Q: The target is S-adenosylmethionine decarboxylase proenzyme from Alteromonadaceae: MRLVSQQASVKGKHLLINLYEAKHLTSCTYIEEQLERVVRLCGATLLDINIHSFGENQGVTGVAMLAESHISIHTWPENGFAAIDVFMCGDCDPENAVAPLEAAFEAKRIEVTCIHRGTVGNSEKALK

The starting binder is: SIKEYWLKMMDIFFDLLFKSGKKIGKEILLNIFESQYEAFLYQFPDDPEVEEFFEKLYQRILNS

Predicted structure:
Amino acid sequence: MRLVSQQASVKGKHLLINLYEAKHLTSCTYIEEQLERVVRLCGATLLDINIHSFGENQGVTGVAMLAESHISIHTWPENGFAAIDVFMCGDCDPENAVAPLEAAFEAKRIEVTCIHRGTVGNSEKALK
Amino acid sequence: SIKEYWLKMMDIFFDLLFKSGKKIGKEILLNIFESQYEAFLYQFPDDPEVEEFFEKLYQRILNS
């Protein structure tokens, strides 16, 4: 489905990052620290951060709000899986997030998908 | 199921964003929506329940 991607996209670079066999997926404090660190490494400015735990030793969902950008994370500690979304406008480089996140969560495998927004082109559809 | 867990997580995630209210703004909410939707399409391609969930969520954002 293409509910939103065709009409009102904000221009930027969008990375979908999947971490497999990852660790440290239940600590709101740790996850918050890693998102703050990644924001600095990508050259962005943090406006706000909100993390929610689904319970003791359960998954976490969270978002770091940046100026016209964001980083989100959703974790499934029972599967060792994390889904991280890095979207950045302007001159920030979201690819700088990849290695630090892999290391921070000790993931044994990482998948990265790059999507370019604000351009109606073939690469948008191929990256789904 | 794992899909039901993902959808419940999204519901809670967006409730958190809506509680932030006017601080976030609709343009930013839509950008975050698009990123979550793309992640779900990757995990659950061609799933009508996922499509329906995100369609309803899209309307919530437009009406917020």

A: All structures and outcomes here are computed rather than measured, so real binding may differ.

Q: The first trial swaps M9->H in the binder's first helix, where methionine rests on target F54, T61 and W76. Is that a predicted gain or loss for binding?

A: Seemingly neither. The variant has no reliably modelled pose, so the histidine's contacts are uncertain. The starting design remains the parent, the best so far.

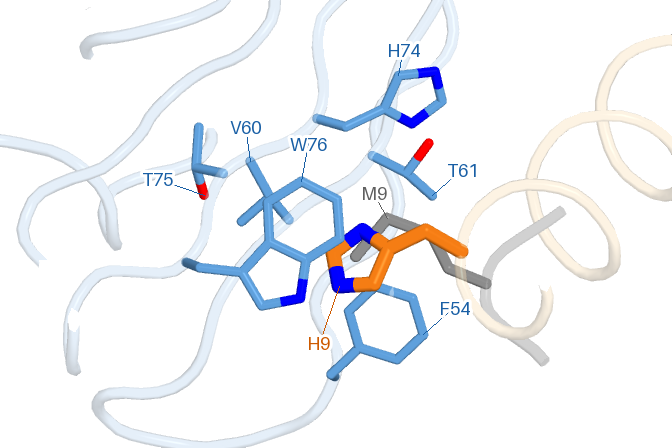
M9->H near target F54, T61 and W76, with the old side chain gray, the new one orange and target residues blue. These views use one predicted model apiece and draw its polar contacts as dashes; the description keeps to bonds found in a majority of the models.

Q: F13->S and L16->H change the same helix. F13 lies against target T61, G62, V63 and H74, and binder L16 against target H52. True or false: this variant is predicted to outperform the parent.

A: False, it underperforms, and both swaps are dropped. Its placement is uncertain, but losing two hydrophobic side chains plausibly weakens this face.

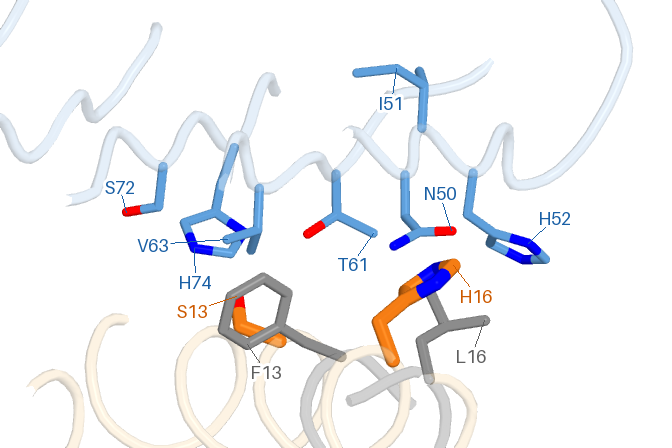
F13->S and L16->H near target H52, V63 and H74.

Q: In the second helix, N31 touches target F87 and hydrogen-bonds to R117, while S35 bonds to target H70 and D85. Tell me if N31->Q with S35->E compromises predicted binding.

A: Yes, so the parent stays. No dependable pose emerges, though a glutamate might be repelled by target D85.

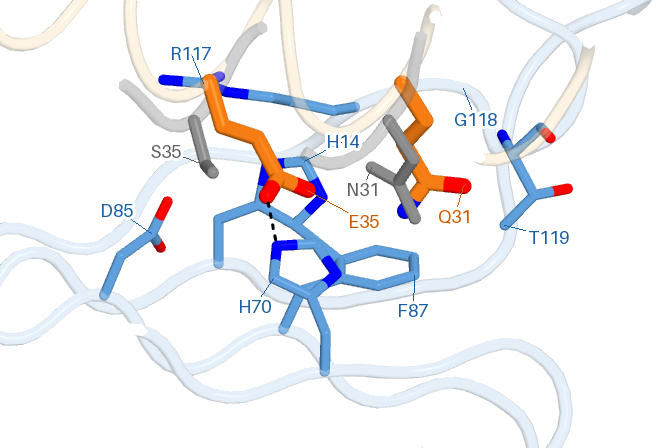
N31->Q and S35->E near target H70, D85, F87 and R117.

Q: I12 in the first helix meets target H52 and F54, and A39 in the second grazes target L16. Do I12->V and A39->S damage the modelled interface?

A: No, they likely benefit binding, and this becomes the parent. Valine keeps the same partners, serine brushes target L16 and D85, and binder S35 loses its bond to D85. These contacts don't explain the gain.

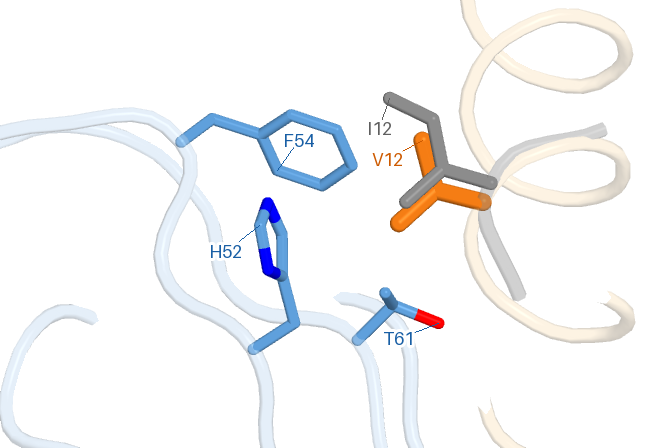
I12->V near target H52, F54 and T61.

Q: M9 now sits against target F54, T61, H74 and W76, and E34 forms a salt bridge with target R117. Do M9->G and E34->D undermine what the parent does well?

A: Yes, predicted binding suffers, and neither is kept. Aspartate retains the salt bridge, but glycine only skims target H74. Lost packing and glycine's tendency to loosen helices are plausible causes.

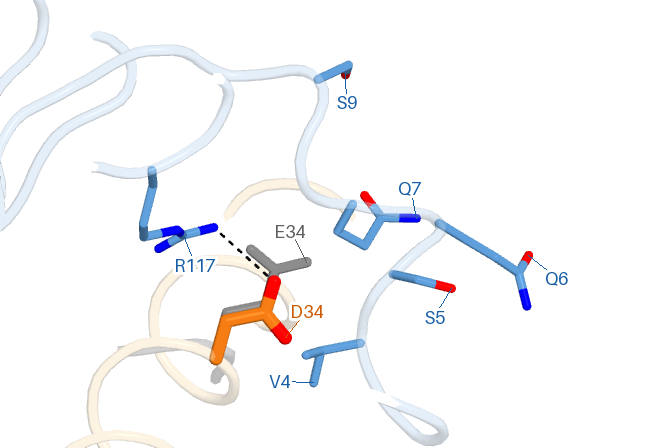
E34->D near target Q7, S9 and R117.

Q: E38, in the second helix, hardly reaches target H14 and R117. Could E38->I cost the binder some grip?

A: No, the predicted grip tightens greatly, making this the parent. Isoleucine settles against both residues. Binder N31 adds contacts with target V10 and H70, and binder Y58 bonds to the backbone of target Q6. Covering this patch with a compact nonpolar group probably helps more than offering it a charge.

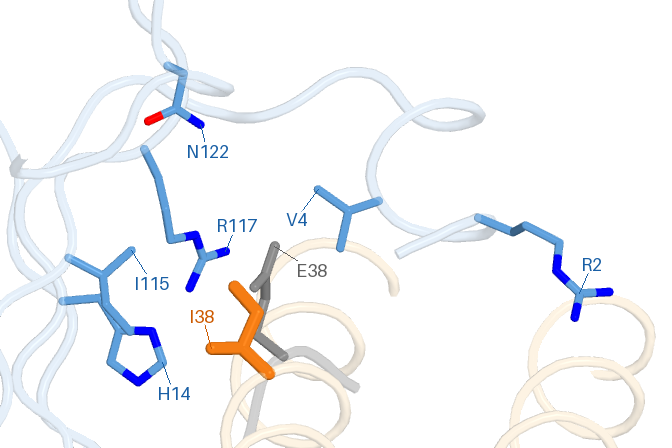
E38->I near target H14, I115 and R117.

Q: I38->L changes that isoleucine on target H14 and R117, and E55->K changes a third-helix residue that grazes target L3. Gain or loss?

A: Seemingly a loss, so the parent stands. Leucine keeps both partners and adds target I115, while lysine brushes target M1 and L3. Binder N31 loses target H70, and Y58 its backbone bond. Side-chain shape may matter at 38, but the charge reversal could equally be responsible.

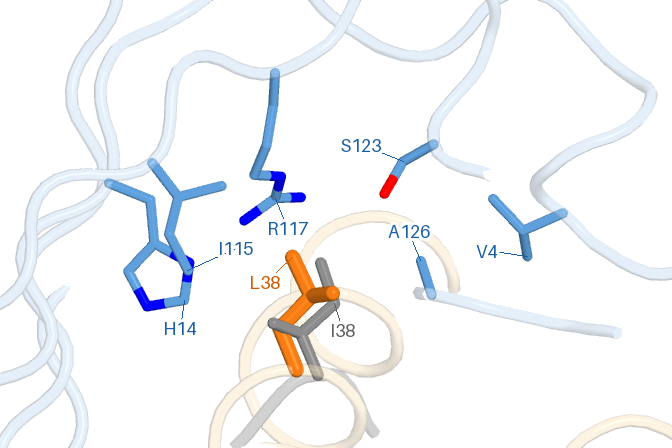
I38->L near target H14, I115 and R117.

Q: M10 leans on target H74, and F33, in the second helix, on target L3. True or false: M10->N with F33->V is predicted to beat the parent.

A: False, it falls short and is set aside. Asparagine scarcely reaches H74 and valine has no lasting target contact. Both may be too short, despite new contacts from binder L17 and Y58.

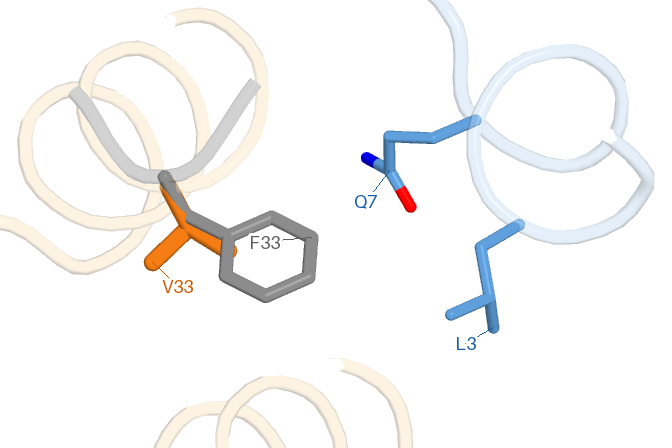
F33->V near target L3 and Q7.

Q: Binder L16 rests on target H52, and binder F54, in the third helix, skims target L3. Tell me if L16->Y with F54->Y compromises binding.

A: Yes, severely in the prediction, and both are discarded. Y16 lies on target N50 instead, Y54 still skims L3, and binder N31 and Y58 lose contacts. The bulkier Y16 may fit poorly, or the hydroxyl on Y54 may disturb the binder's own packing.

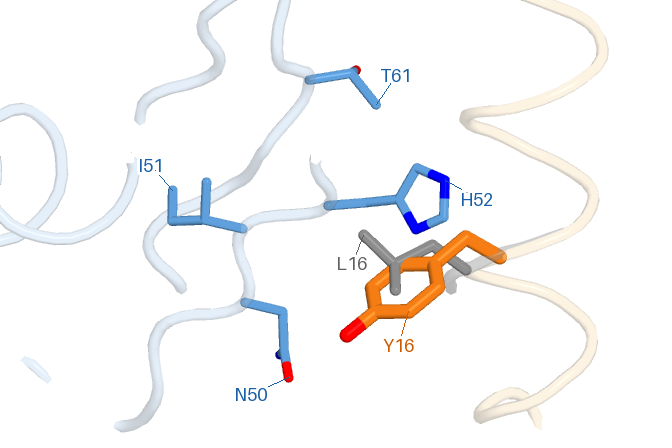
L16->Y near target N50 and H52.

Q: Does F33->I alone, replacing the ring that touches target L3, damage the interface?

A: Yes, predicted binding suffers, so F33 stays. Isoleucine, like valine, makes no stable target contact, and binder N31 and S35 stop packing against target H70. Hydrophobicity alone appears insufficient here without the ring's reach.

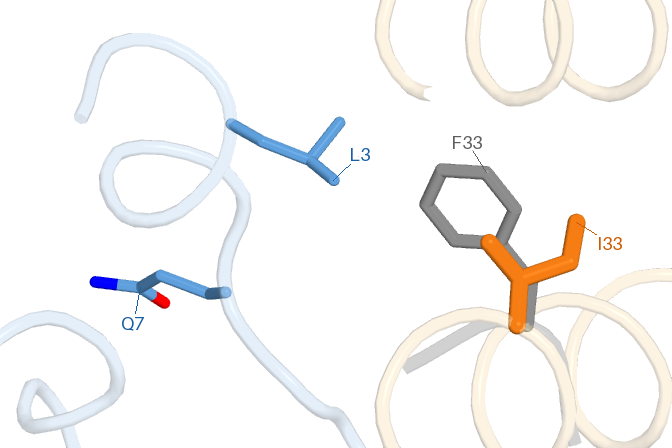
F33->I near target L3 and Q7.

Q: F13 covers target G62, V63, S72 and H74. N31 touches target V10, H70 and F87 and bonds to R117. Do F13->M and N31->S undermine the parent's strengths?

A: No, the variant keeps pace in the prediction, without replacing the parent. Methionine holds V63 and H74, and serine keeps the R117 bonds but loses the packing. New contacts from binder I2, Y5 and W6 may compensate.

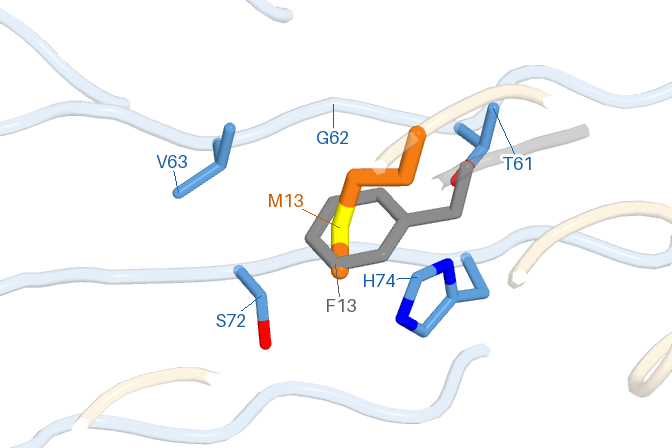
F13->M near target V63, S72 and H74.

Q: E34 now bonds to target Q7 and S9 besides pairing with R117, and its helix neighbor Q36 bonds to target S72 and H74. Could E34->D with Q36->E cost some grip?

A: Yes, the predicted grip loosens, and the parent is unchanged. The shorter D34 loses its bonds and salt bridge. E36 keeps its bonds but brings a negative charge near target D85. Either could account for the decline.

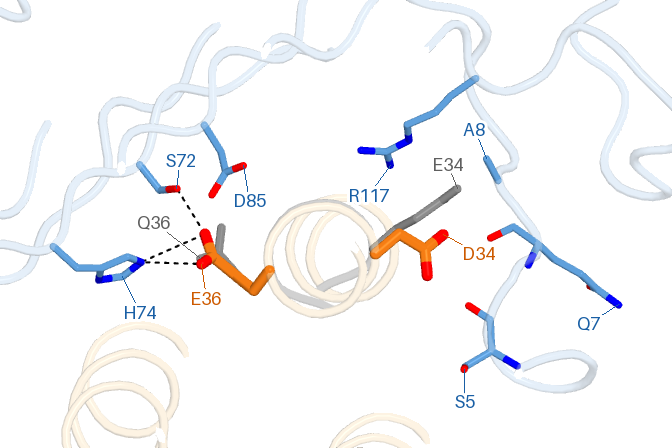
E34->D and Q36->E near target S72, H74, D85 and R117.

Q: E34->F replaces that same partner of target Q7, S9 and R117. Gain or loss?

A: A predicted loss, so E34 stays. The ring lies against target L3 and Q7, but can supply neither the salt bridge nor the hydrogen bonds, which probably matter more.

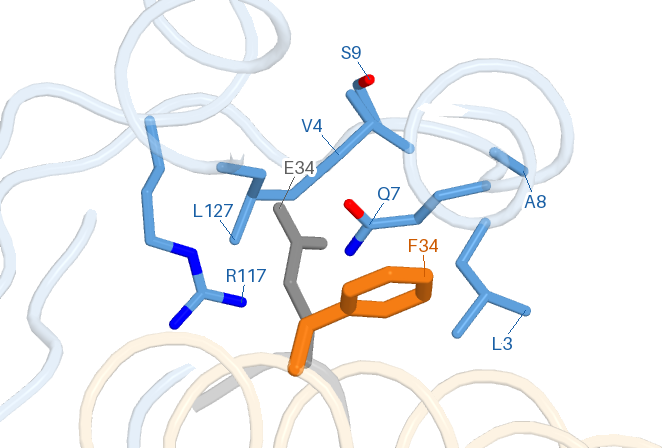
E34->F near target L3, Q7 and R117.

Q: M9 contacts target F54, T61, H74 and W76, V12 contacts target H52 and F54, and S39 now rests on target L16. True or false: M9->K, V12->L and S39->D together are predicted to outperform the parent.

A: False, they do far worse and are dropped. With no trustworthy pose, the cause is uncertain. Lysine might bury a charge among rings, and aspartate might repel target D85.

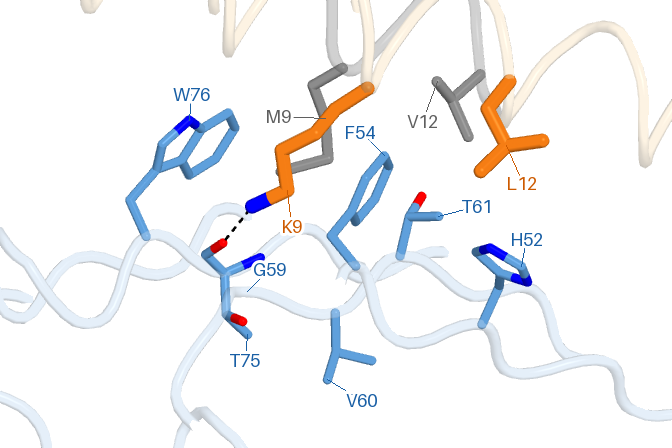
M9->K and V12->L near target H52, F54 and W76.

Q: Y5, early in the first helix, now only grazes target W76, and F33 touches target L3. Tell me if Y5->F with F33->I compromises binding.

A: Yes, predicted binding weakens, and neither is kept. F5 packs against W76, but I33 again lets go of L3. Since F33->I also fares worse alone, Y5->F need not be harmful.

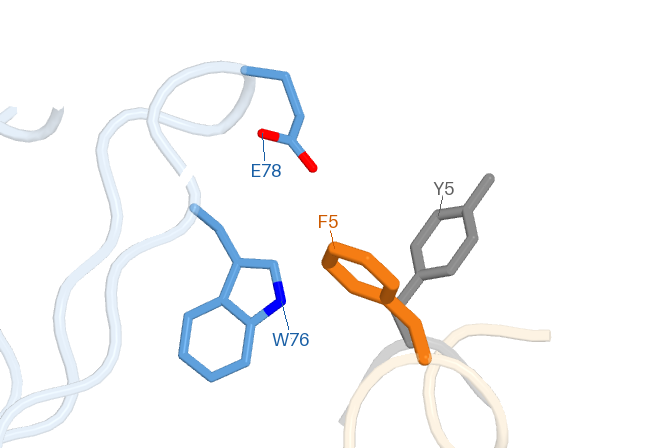
Y5->F near target W76 and E78.

Q: I2, at the binder's tip, has no consistent target contact, while M9 lies on target F54, T61, H74 and W76. Do I2->M and M9->H damage the interface?

A: No, they likely benefit binding, giving a new parent. M2 brushes target N79. H9 keeps F54, H74 and W76 and hydrogen-bonds to W76 and the backbone of target T75. Binder K8 gains target F54, and V12 gains target T61. A polar ring plausibly suits this aromatic patch, but M9->H alone only ties in the starting design, so M2 or the intervening swaps may matter.

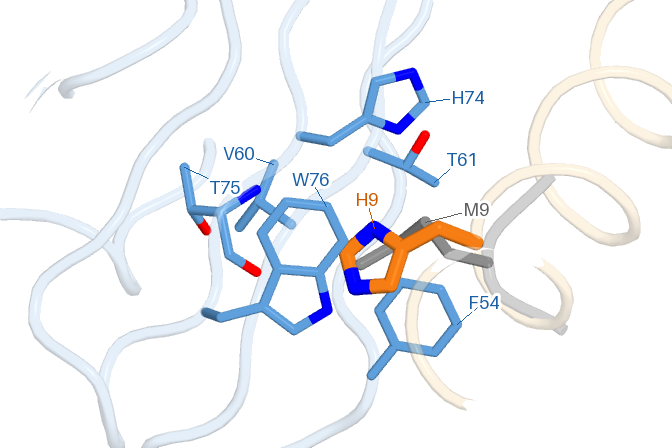
M9->H near target F54, H74, T75 and W76.

Q: M10 now only skims target H74, while N31 touches target V10, H70 and F87 and bonds to R117. Do M10->V and N31->S undermine the parent?

A: Yes, in the prediction, so both are dropped. Valine still skims H74, and serine again keeps only the R117 bonds. N31->S is also part of an earlier tie, so its lost packing may go uncompensated here, or valine may suit the helix poorly.

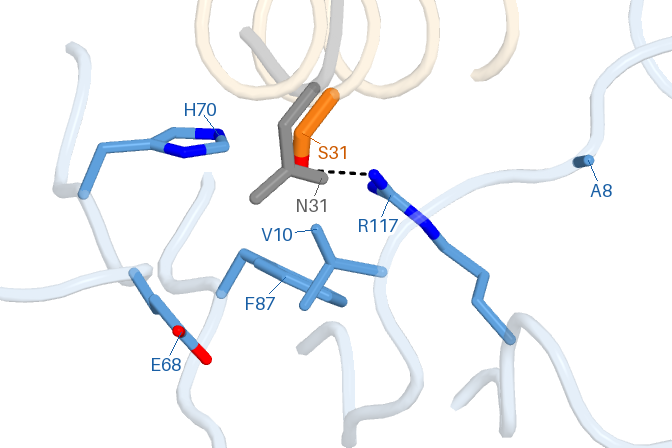
N31->S near target V10, H70, F87 and R117.

Q: Y5 now leans on target W76. In the second helix, Y37 touches target L3, and Y42 covers target L16, T113 and I115. Could Y5->S, Y37->R and Y42->H cost some grip?

A: No, the predicted grip tightens, and this becomes the parent. S5 hydrogen-bonds to W76, R37 makes no lasting target contact, and H42 keeps only L16. Binder H9 trades its bond to target T75 for one to H74, and I38 gains target L16. Smaller side chains may let the helices settle differently, but no single swap can be credited.

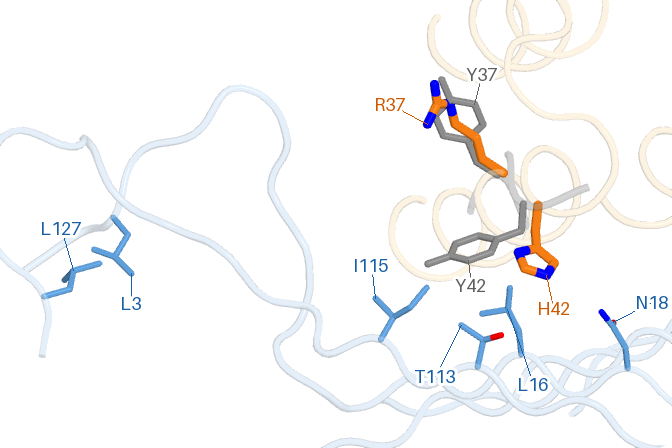
Y37->R and Y42->H near target L3, L16, T113 and I115.

Q: F13 spans target G62, V63, S72 and H74, and S39 now bonds to target D85. Is F13->L with S39->E a gain or a loss?

A: Seemingly a loss, so the parent stays. Leucine keeps only G62 and V63, while glutamate touches target L16 and trades the hydrogen bond for a like charge beside D85. Reduced coverage and repulsion may both contribute.

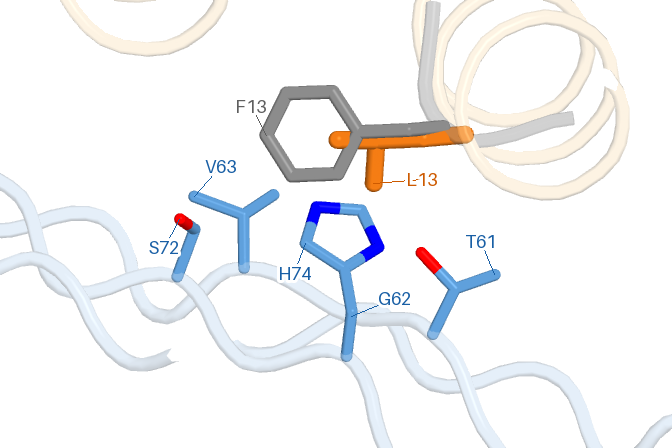
F13->L near target G62, V63, S72 and H74.

Q: Which design is best overall?

A: The one carrying I2->M, Y5->S, M9->H, I12->V, Y37->R, E38->I, A39->S and Y42->H. It has a confidently modelled interface and is predicted to bind far better than the start.

Its sequence is: SMKESWLKHMDVFFDLLFKSGKKIGKEILLNIFESQRISFLHQFPDDPEVEEFFEKLYQRILNS

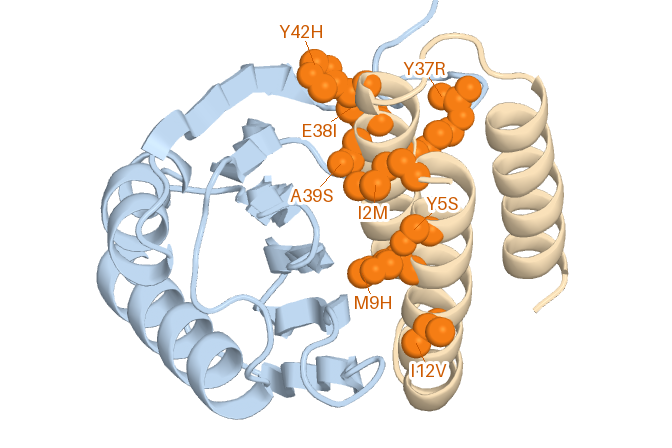
The final complex, with the target pale blue, the binder pale orange and side chains that differ from the start as orange spheres.

Q: What does this target want from a binder?

A: The predictions favor two helices laid across its strands. On the first, they favor rings at W6 and H9 beside target W76, a small hydrophobic V12 against target H52 and F54, a long nonpolar residue at 13 reaching target V63 and H74, and leucine at 16 by target H52.

On the second, they favor isoleucine at 38 against target H14, the clearest gain from a single swap, along with glutamate at 34 for target R117 and phenylalanine at 33. Neutral hydrogen-bonding residues suit the polar center: N31 for target R117, S35 for H70, Q36 for S72 and H74, and S39 for D85.

They disfavor short branched residues at 33 and replacing the charge at 34 with a ring. On the weaker evidence of combined swaps, they also disfavor acids at 35, 36 or 39 near target D85, glycine or lysine at 9, shortening M10, and tyrosine at 16.